The target is a bacterial DUF1697 domain-containing protein. Its binding site combines a glycine-rich loop, several strands and a helical stretch, and is rich in arginine and lysine.

Target sequence: MTLFISLLRGINVGGRNKLPMASLRDLLSGMGYADVQTYIQSGNCLFRSAEDDPDVISQNIARAIEESFGFRPHILTLTQARLDAVIAANPYGEAAEADPKTVHVYFMSAAPTAPDITALDTIKTSKERFELNGTAFYLYAPDGIGRSKLAARAEAKLGVPATARNYRTVLMLRDLSQQSSQSPT

Starting design, a 65-residue minibinder: MPKLELTEDMMQLLLNAVKDGEIPDVATSSPEYEVYRELGDAAGKGETQEALKARLQRIKEAAEQ

Modelled complex:
Amino acid sequence: MTLFISLLRGINVGGRNKLPMASLRDLLSGMGYADVQTYIQSGNCLFRSAEDDPDVISQNIARAIEESFGFRPHILTLTQARLDAVIAANPYGEAAEADPKTVHVYFMSAAPTAPDITALDTIKTSKERFELNGTAFYLYAPDGIGRSKLAARAEAKLGVPATARNYRTVLMLRDLSQQSSQSPT
Amino acid sequence: MPKLELTEDMMQLLLNAVKDGEIPDVATSSPEYEVYRELGDAAGKGETQEALKARLQRIKEAAEQ
């Protein structure tokens, strides 16, 4: 069984789509996934699966949630290799090391075909940076993500659904994935 | 303009997003996202999580009048 990371969107939103993390862990375990973990309330899941296709995994989990809870979240499933590649390609590694909350990764299931880069350049402040690299978009917001108009508009200008996580979360998911691969418990 | 809805779940989601430095899973055009931006600005000016929670409670009470 191979390790996967699933990123959920559209759960626990405004009193709708309630999905407690304990319930999510129980559902994933009941589907036959092994070593199920969640990290923080935003729907970051790690597990082992006999199914090798991340897109099939996403559809199976989304369907199971719909059947059990009555709503269908957006799910992006990553292999461990894809997570490692995204980390290796981060152009803002030094900034992320200094303050990982200033760097965000937007994970996408497909590379944007017509991203509005000019609009992003117009929206960003002089200190902010971004880089689109295939299915990953990196955003550097040294003055904080909550104040960032670039962050507020990025997904719309990319034109594909994206799941954003700050770099502290990205590194925690890496660390958890490495512990699961190297250390039996 | 959609009405601001600051349930306990929503308030906790926004506070956690600021604490963790994450973008909350709400529509960026929503009034809840504008509250998130206000909390983010206040945090950037040095307000503690306790102060942000108090600010958020005041916003909730004002919206319920």

All structures here are computed models, and every outcome is a prediction drawn from them, not a measurement. Each trial edits the baseline, meaning the best design so far.

## Trial 1: G40Q

What is the binding outcome of G40Q, in binder helix 2?

Result: Predicted binding is impaired, and the edit is dropped. G40 lightly brushes target G146 and R147, and the glutamine variant cannot be placed reliably. There may be too little room for a long side chain.

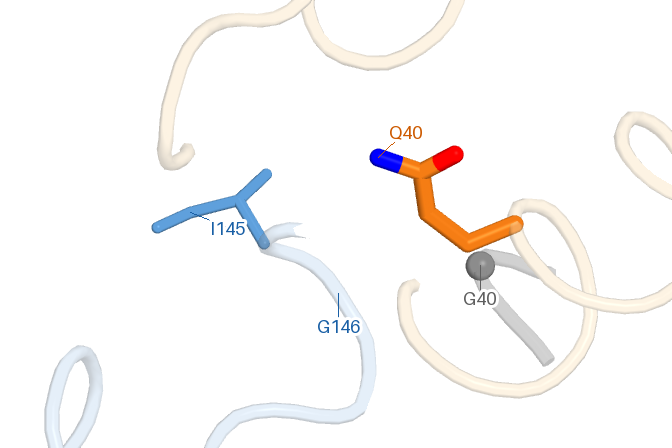
G40Q, with the old residue in gray, the new in orange, and target I145 and G146 in blue. These views use one predicted model apiece and draw its polar contacts as dashes; some don't hold up in repeat predictions, and the text doesn't count them.

## Trial 2: D25Y

What is the verdict on D25Y, in the loop between binder helices 1 and 2?

Result: Unfavorable, with far weaker predicted binding, so D25 stays. The aspartate lies against target R9, forms a salt bridge with it and hydrogen-bonds to the target G10 backbone. Tyrosine removes the charge and adds bulk, which may be why no dependable complex emerges.

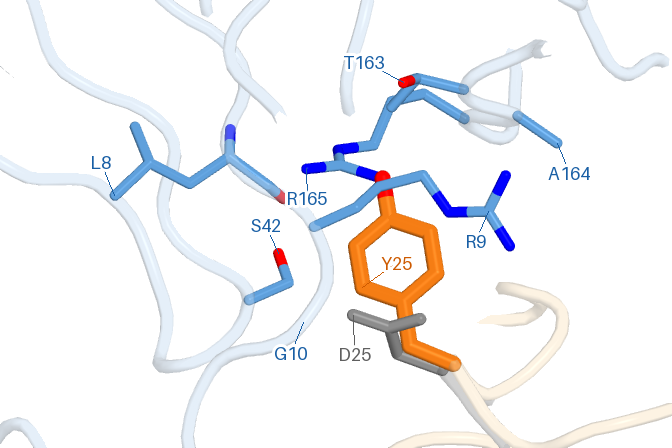
D25Y laid onto the baseline pose, near target R9, G10 and R165.

## Trial 3: D25W

Does D25W weaken or strengthen the binder's grip?

Result: It greatly weakens the modelled grip and is discarded. Again the binder's placement is uncertain. Tryptophan, like tyrosine, probably cannot replace a compact carboxylate beside target R9 and G10.

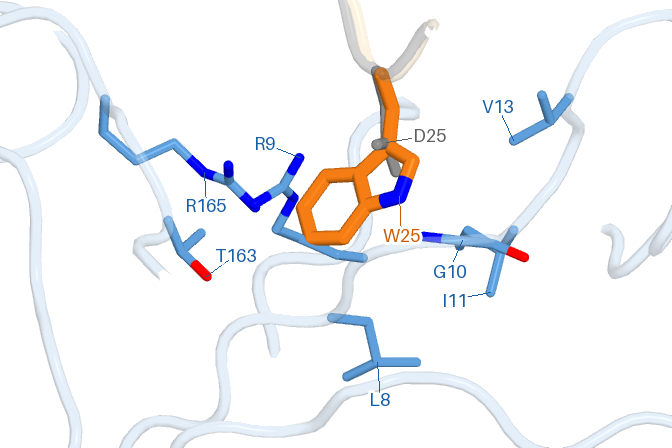
D25W laid onto the baseline pose, near target R9, G10 and V13.

## Trial 4: G44Y

What is the likely effect of G44Y, in helix 2?

Result: A large predicted gain, giving a new baseline. Glycine has no lasting contact, whereas tyrosine rests against target D143 and R147 and hydrogen-bonds to D143. The added surface seems to outweigh the loss of packing between binder E22 and target R165.

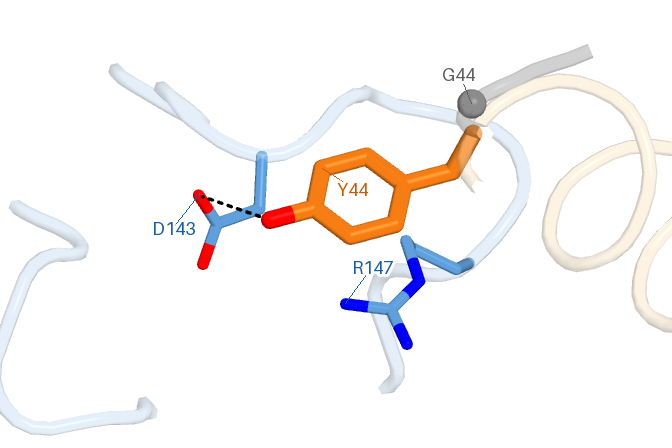
G44Y with target D143 and R147.

## Trial 5: E32Q

Is E32Q, in helix 2, likely to help or hurt the interaction?

Result: It is predicted to hurt greatly, so E32 stays. Neither side chain steadily touches the target, and binder D25 gains packing against target V13. These contacts do not explain the loss.

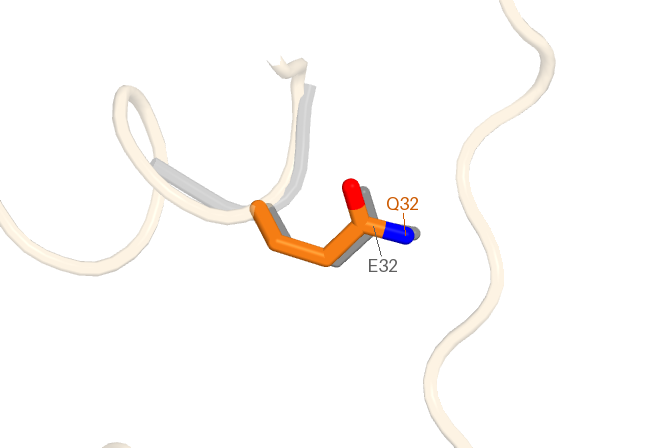
E32Q, with no target residue close enough to draw.

## Trial 6: I23M and G40A

What do I23M, in the loop, and G40A, in helix 2, do to affinity?

Result: They raise predicted affinity, and both join the baseline. I23 sits against target H104 and I145, while the flexible methionine meets I145 and A151. A40 turns a glancing contact with target G146 into packing, suggesting that a methyl fits where glutamine does not. Binder E22 also regains target R165. Neither edit can be credited alone.

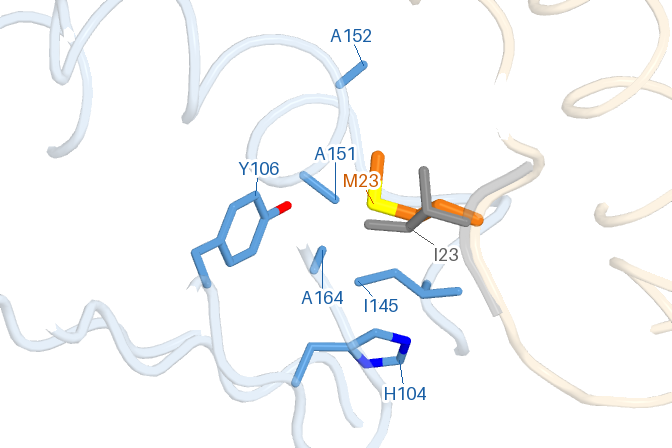
I23M with target H104, I145 and A151.

## Trial 7: K19M and R37Q

How does binding fare with K19M, in helix 1, and R37Q, in helix 2?

Result: Predicted binding is severely impaired, and both are dropped. The backbone hydrogen bond at binder position 19 moves from target K101 to N166. R37 bonds to the target R147 backbone, whereas Q37 bonds to R147 and the G146 backbone and lies against G146.

The binder also shifts. Its D9 gains a hydrogen bond to target G15, and its D20 to target S42 and N44, but its M10 leaves target G14 and its G21 loses backbone bonds to target H104 and N166. That trade may be the cost, though neither edit is isolated.

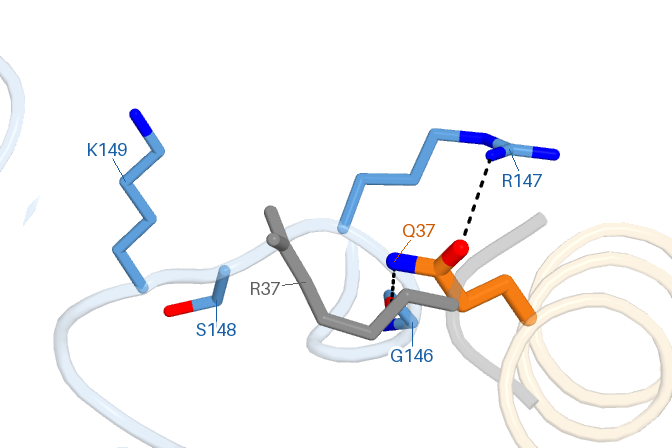
R37Q with target G146, R147, S148 and K149.

## Trial 8: A54K

What is the verdict on A54K, in helix 3?

Result: Indifferent, with no real predicted change, and the baseline stands. Neither residue keeps a contact with the target, which probably explains the tolerance.

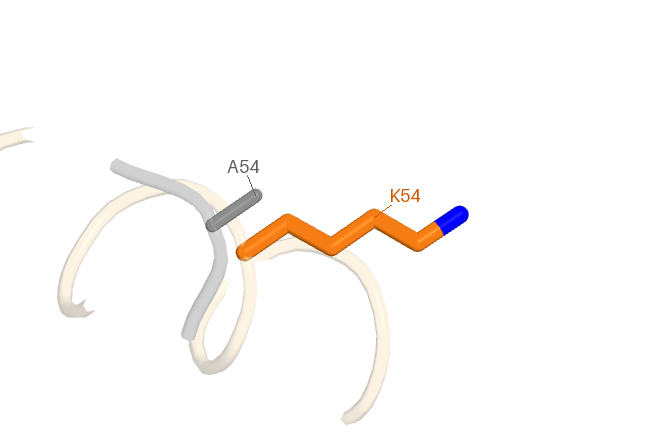
A54K, with no target residue close enough to draw.

## Trial 9: Y44E

Does Y44E loosen or tighten the grip?

Result: It loosens the predicted grip, so Y44 stays. Glutamate still lies against target R147 but loses the packing and hydrogen bond with target D143, whose negative charge may repel it.

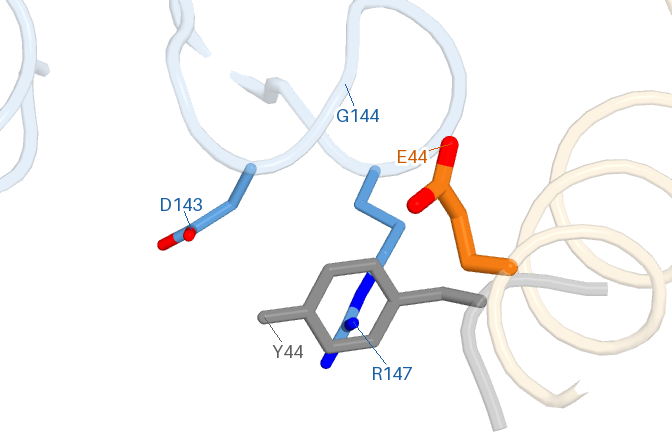
Y44E with target D143, G144 and R147.

## Trial 10: E34Q

What is the likely effect of E34Q, in helix 2?

Result: A predicted gain, and Q34 enters the baseline. The edit removes a negative charge, but neither residue holds a target contact, so the interface offers no clear reason.

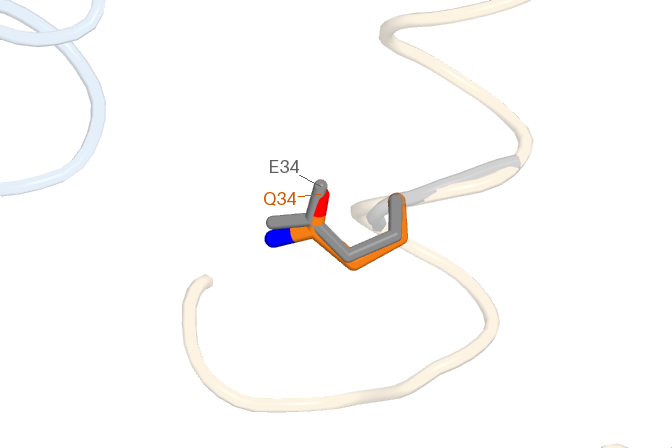
E34Q, with no target residue close enough to draw.

## Trial 11: E22Q and Y44F

Are E22Q, in the loop, and Y44F likely to help or hurt?

Result: The predicted interaction stays about the same, and neither is kept. Q22 still touches target N166 but gives up packing with target R165 and hydrogen bonds to T169 and the N166 backbone. F44 loses the hydrogen bond to target D143 while still covering D143 and R147. Unless the edits offset each other, the ring matters more than its hydroxyl.

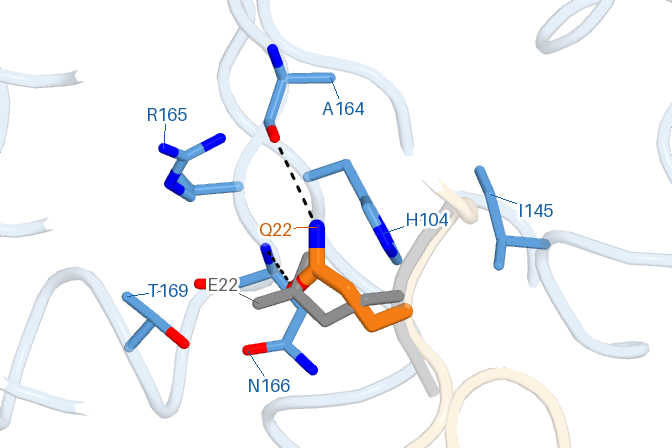
E22Q with target R165, N166 and T169.

## Trial 12: Y44G

What does Y44G do to affinity?

Result: It sharply lowers predicted affinity and is discarded. Glycine loses target D143 and only grazes R147. Binder T7, D9 and R37 also lose contacts with target G14, G15 and G146, respectively, so the ring may steady the wider interface.

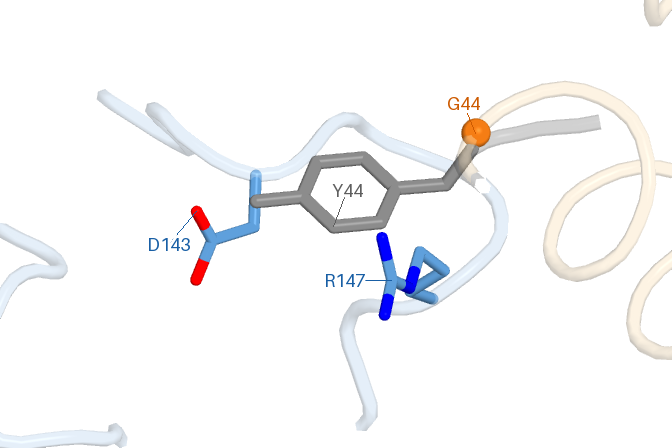
Y44G with target D143 and R147.

## Trial 13: L13Q and Y44G

What is the outcome of L13Q, in helix 1, together with Y44G?

Result: Modelled binding is greatly impaired, and the baseline stands. L13 skims target N12, V13 and G14, while Q13 hydrogen-bonds to the N12 backbone. All the losses seen with Y44G alone recur, and the new bond apparently cannot make up for them.

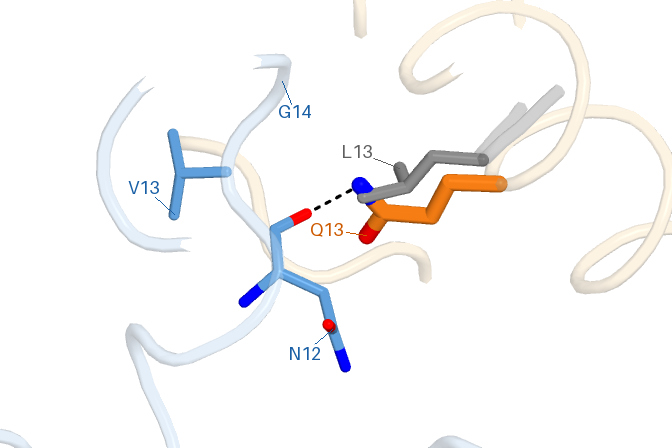
L13Q with target N12, V13 and G14.

## Trial 14: D20N and Y44E

What is the verdict on D20N, in helix 1, with Y44E?

Result: Unfavorable, with far weaker predicted binding, so neither is kept. N20 retains the backbone bond to target N166 and adds one to R168, while E44 keeps target R147 but loses D143. The drop exceeds that of Y44E alone, hinting at a cost from D20N, although the baseline has since changed.

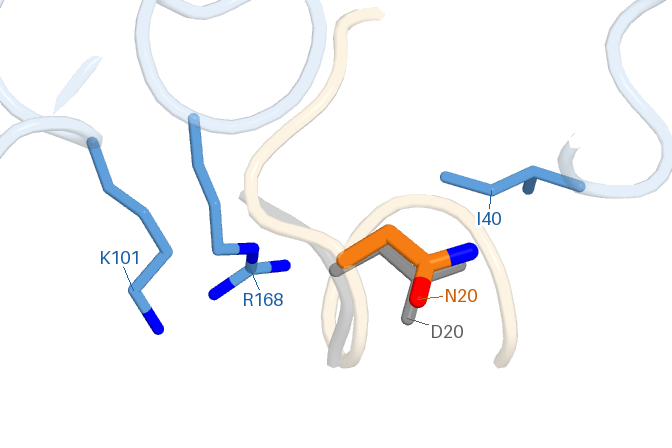
D20N with target I40, K101 and R168.

## Trial 15: M23L and Y44E

Do M23L and Y44E weaken or strengthen the grip?

Result: They greatly weaken the computed grip and are dropped. Leucine meets target I145 and A151 as methionine does. E44 forms a salt bridge with target R147 but loses D143, and binder K19 loses its backbone bond to target K101. Charge pairing seems a poor substitute for the ring, though leucine's share is unknown.

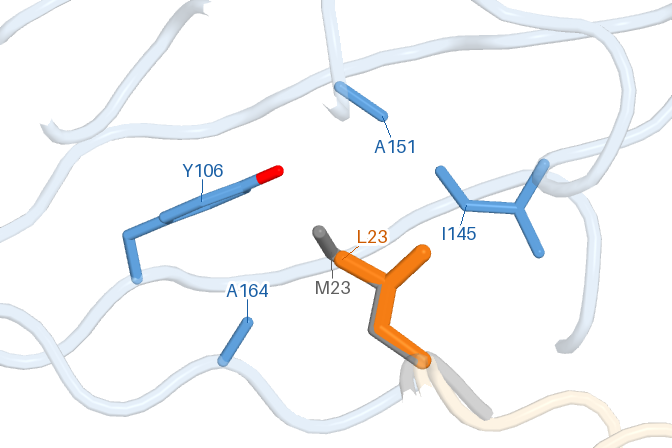
M23L with target Y106, I145, A151 and A164.

## Trial 16: D25Y

What is the likely effect of D25Y on the present baseline?

Result: A large predicted loss, so D25 stays. Tyrosine trades aspartate's contacts with target R9 and G10 for a hydrogen bond to target R165, and binder R37 loses its bond to the target G146 backbone. The short acid appears better matched to this spot.

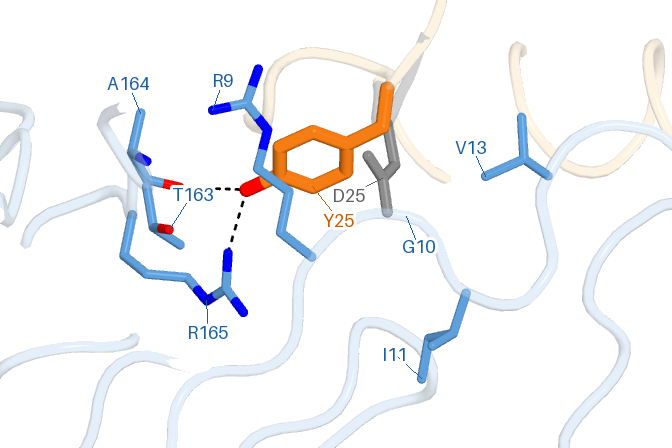
D25Y with target R9, G10 and R165.

## Trial 17: D25W

Is D25W likely to help or hurt the present baseline?

Result: It is predicted to hurt greatly and is discarded. Tryptophan lies against target R9, T163 and A164 but lacks the bond to G10, and binder R37 loses its bonds to the target G146 and R147 backbone. Extra packing seemingly cannot repay those polar contacts.

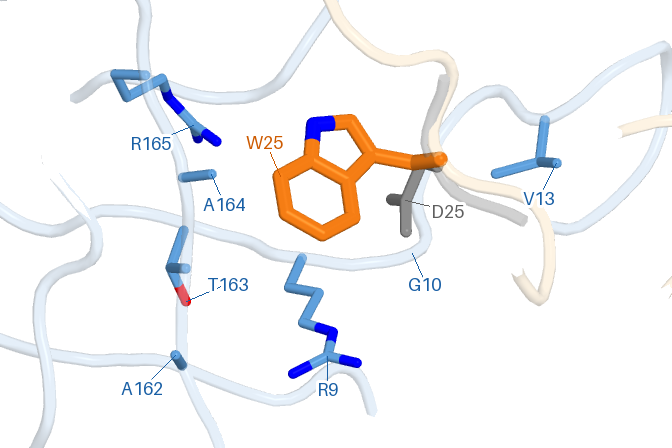
D25W with target R9, G10, T163 and A164.

## The design and its interface

The best design carries I23M, E34Q, G40A and G44Y. It is predicted to bind far better than the start, and its interface is modelled with confidence.

Final sequence: MPKLELTEDMMQLLLNAVKDGEMPDVATSSPEYQVYRELADAAYKGETQEALKARLQRIKEAAEQ

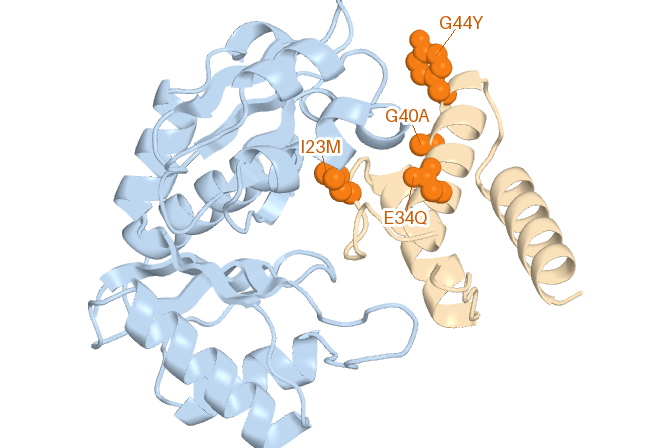
The final complex, with the target pale blue, the binder pale orange and side chains that differ from the start as orange spheres.

The predictions favor an aromatic ring at binder position 44, against target D143 and R147, and aspartate at 25, beside target R9 and G10. They also favor, as a pair, methionine at 23 against target I145 and A151 and a small alanine at 40 against target G146. Binder E32 and Q34 are preferred for reasons the contacts do not reveal.

Around these positions, binder D9 and D41 form salt bridges with target K18 and R147, binder residues 19 to 21 make backbone hydrogen bonds to target K101, H104 and N166, and binder R37 bonds to the target backbone at G146 and R147.

The predictions argue against bulky aromatics at binder position 25, glutamine at 32 or 40, glycine or glutamate at 44, and K19M combined with R37Q.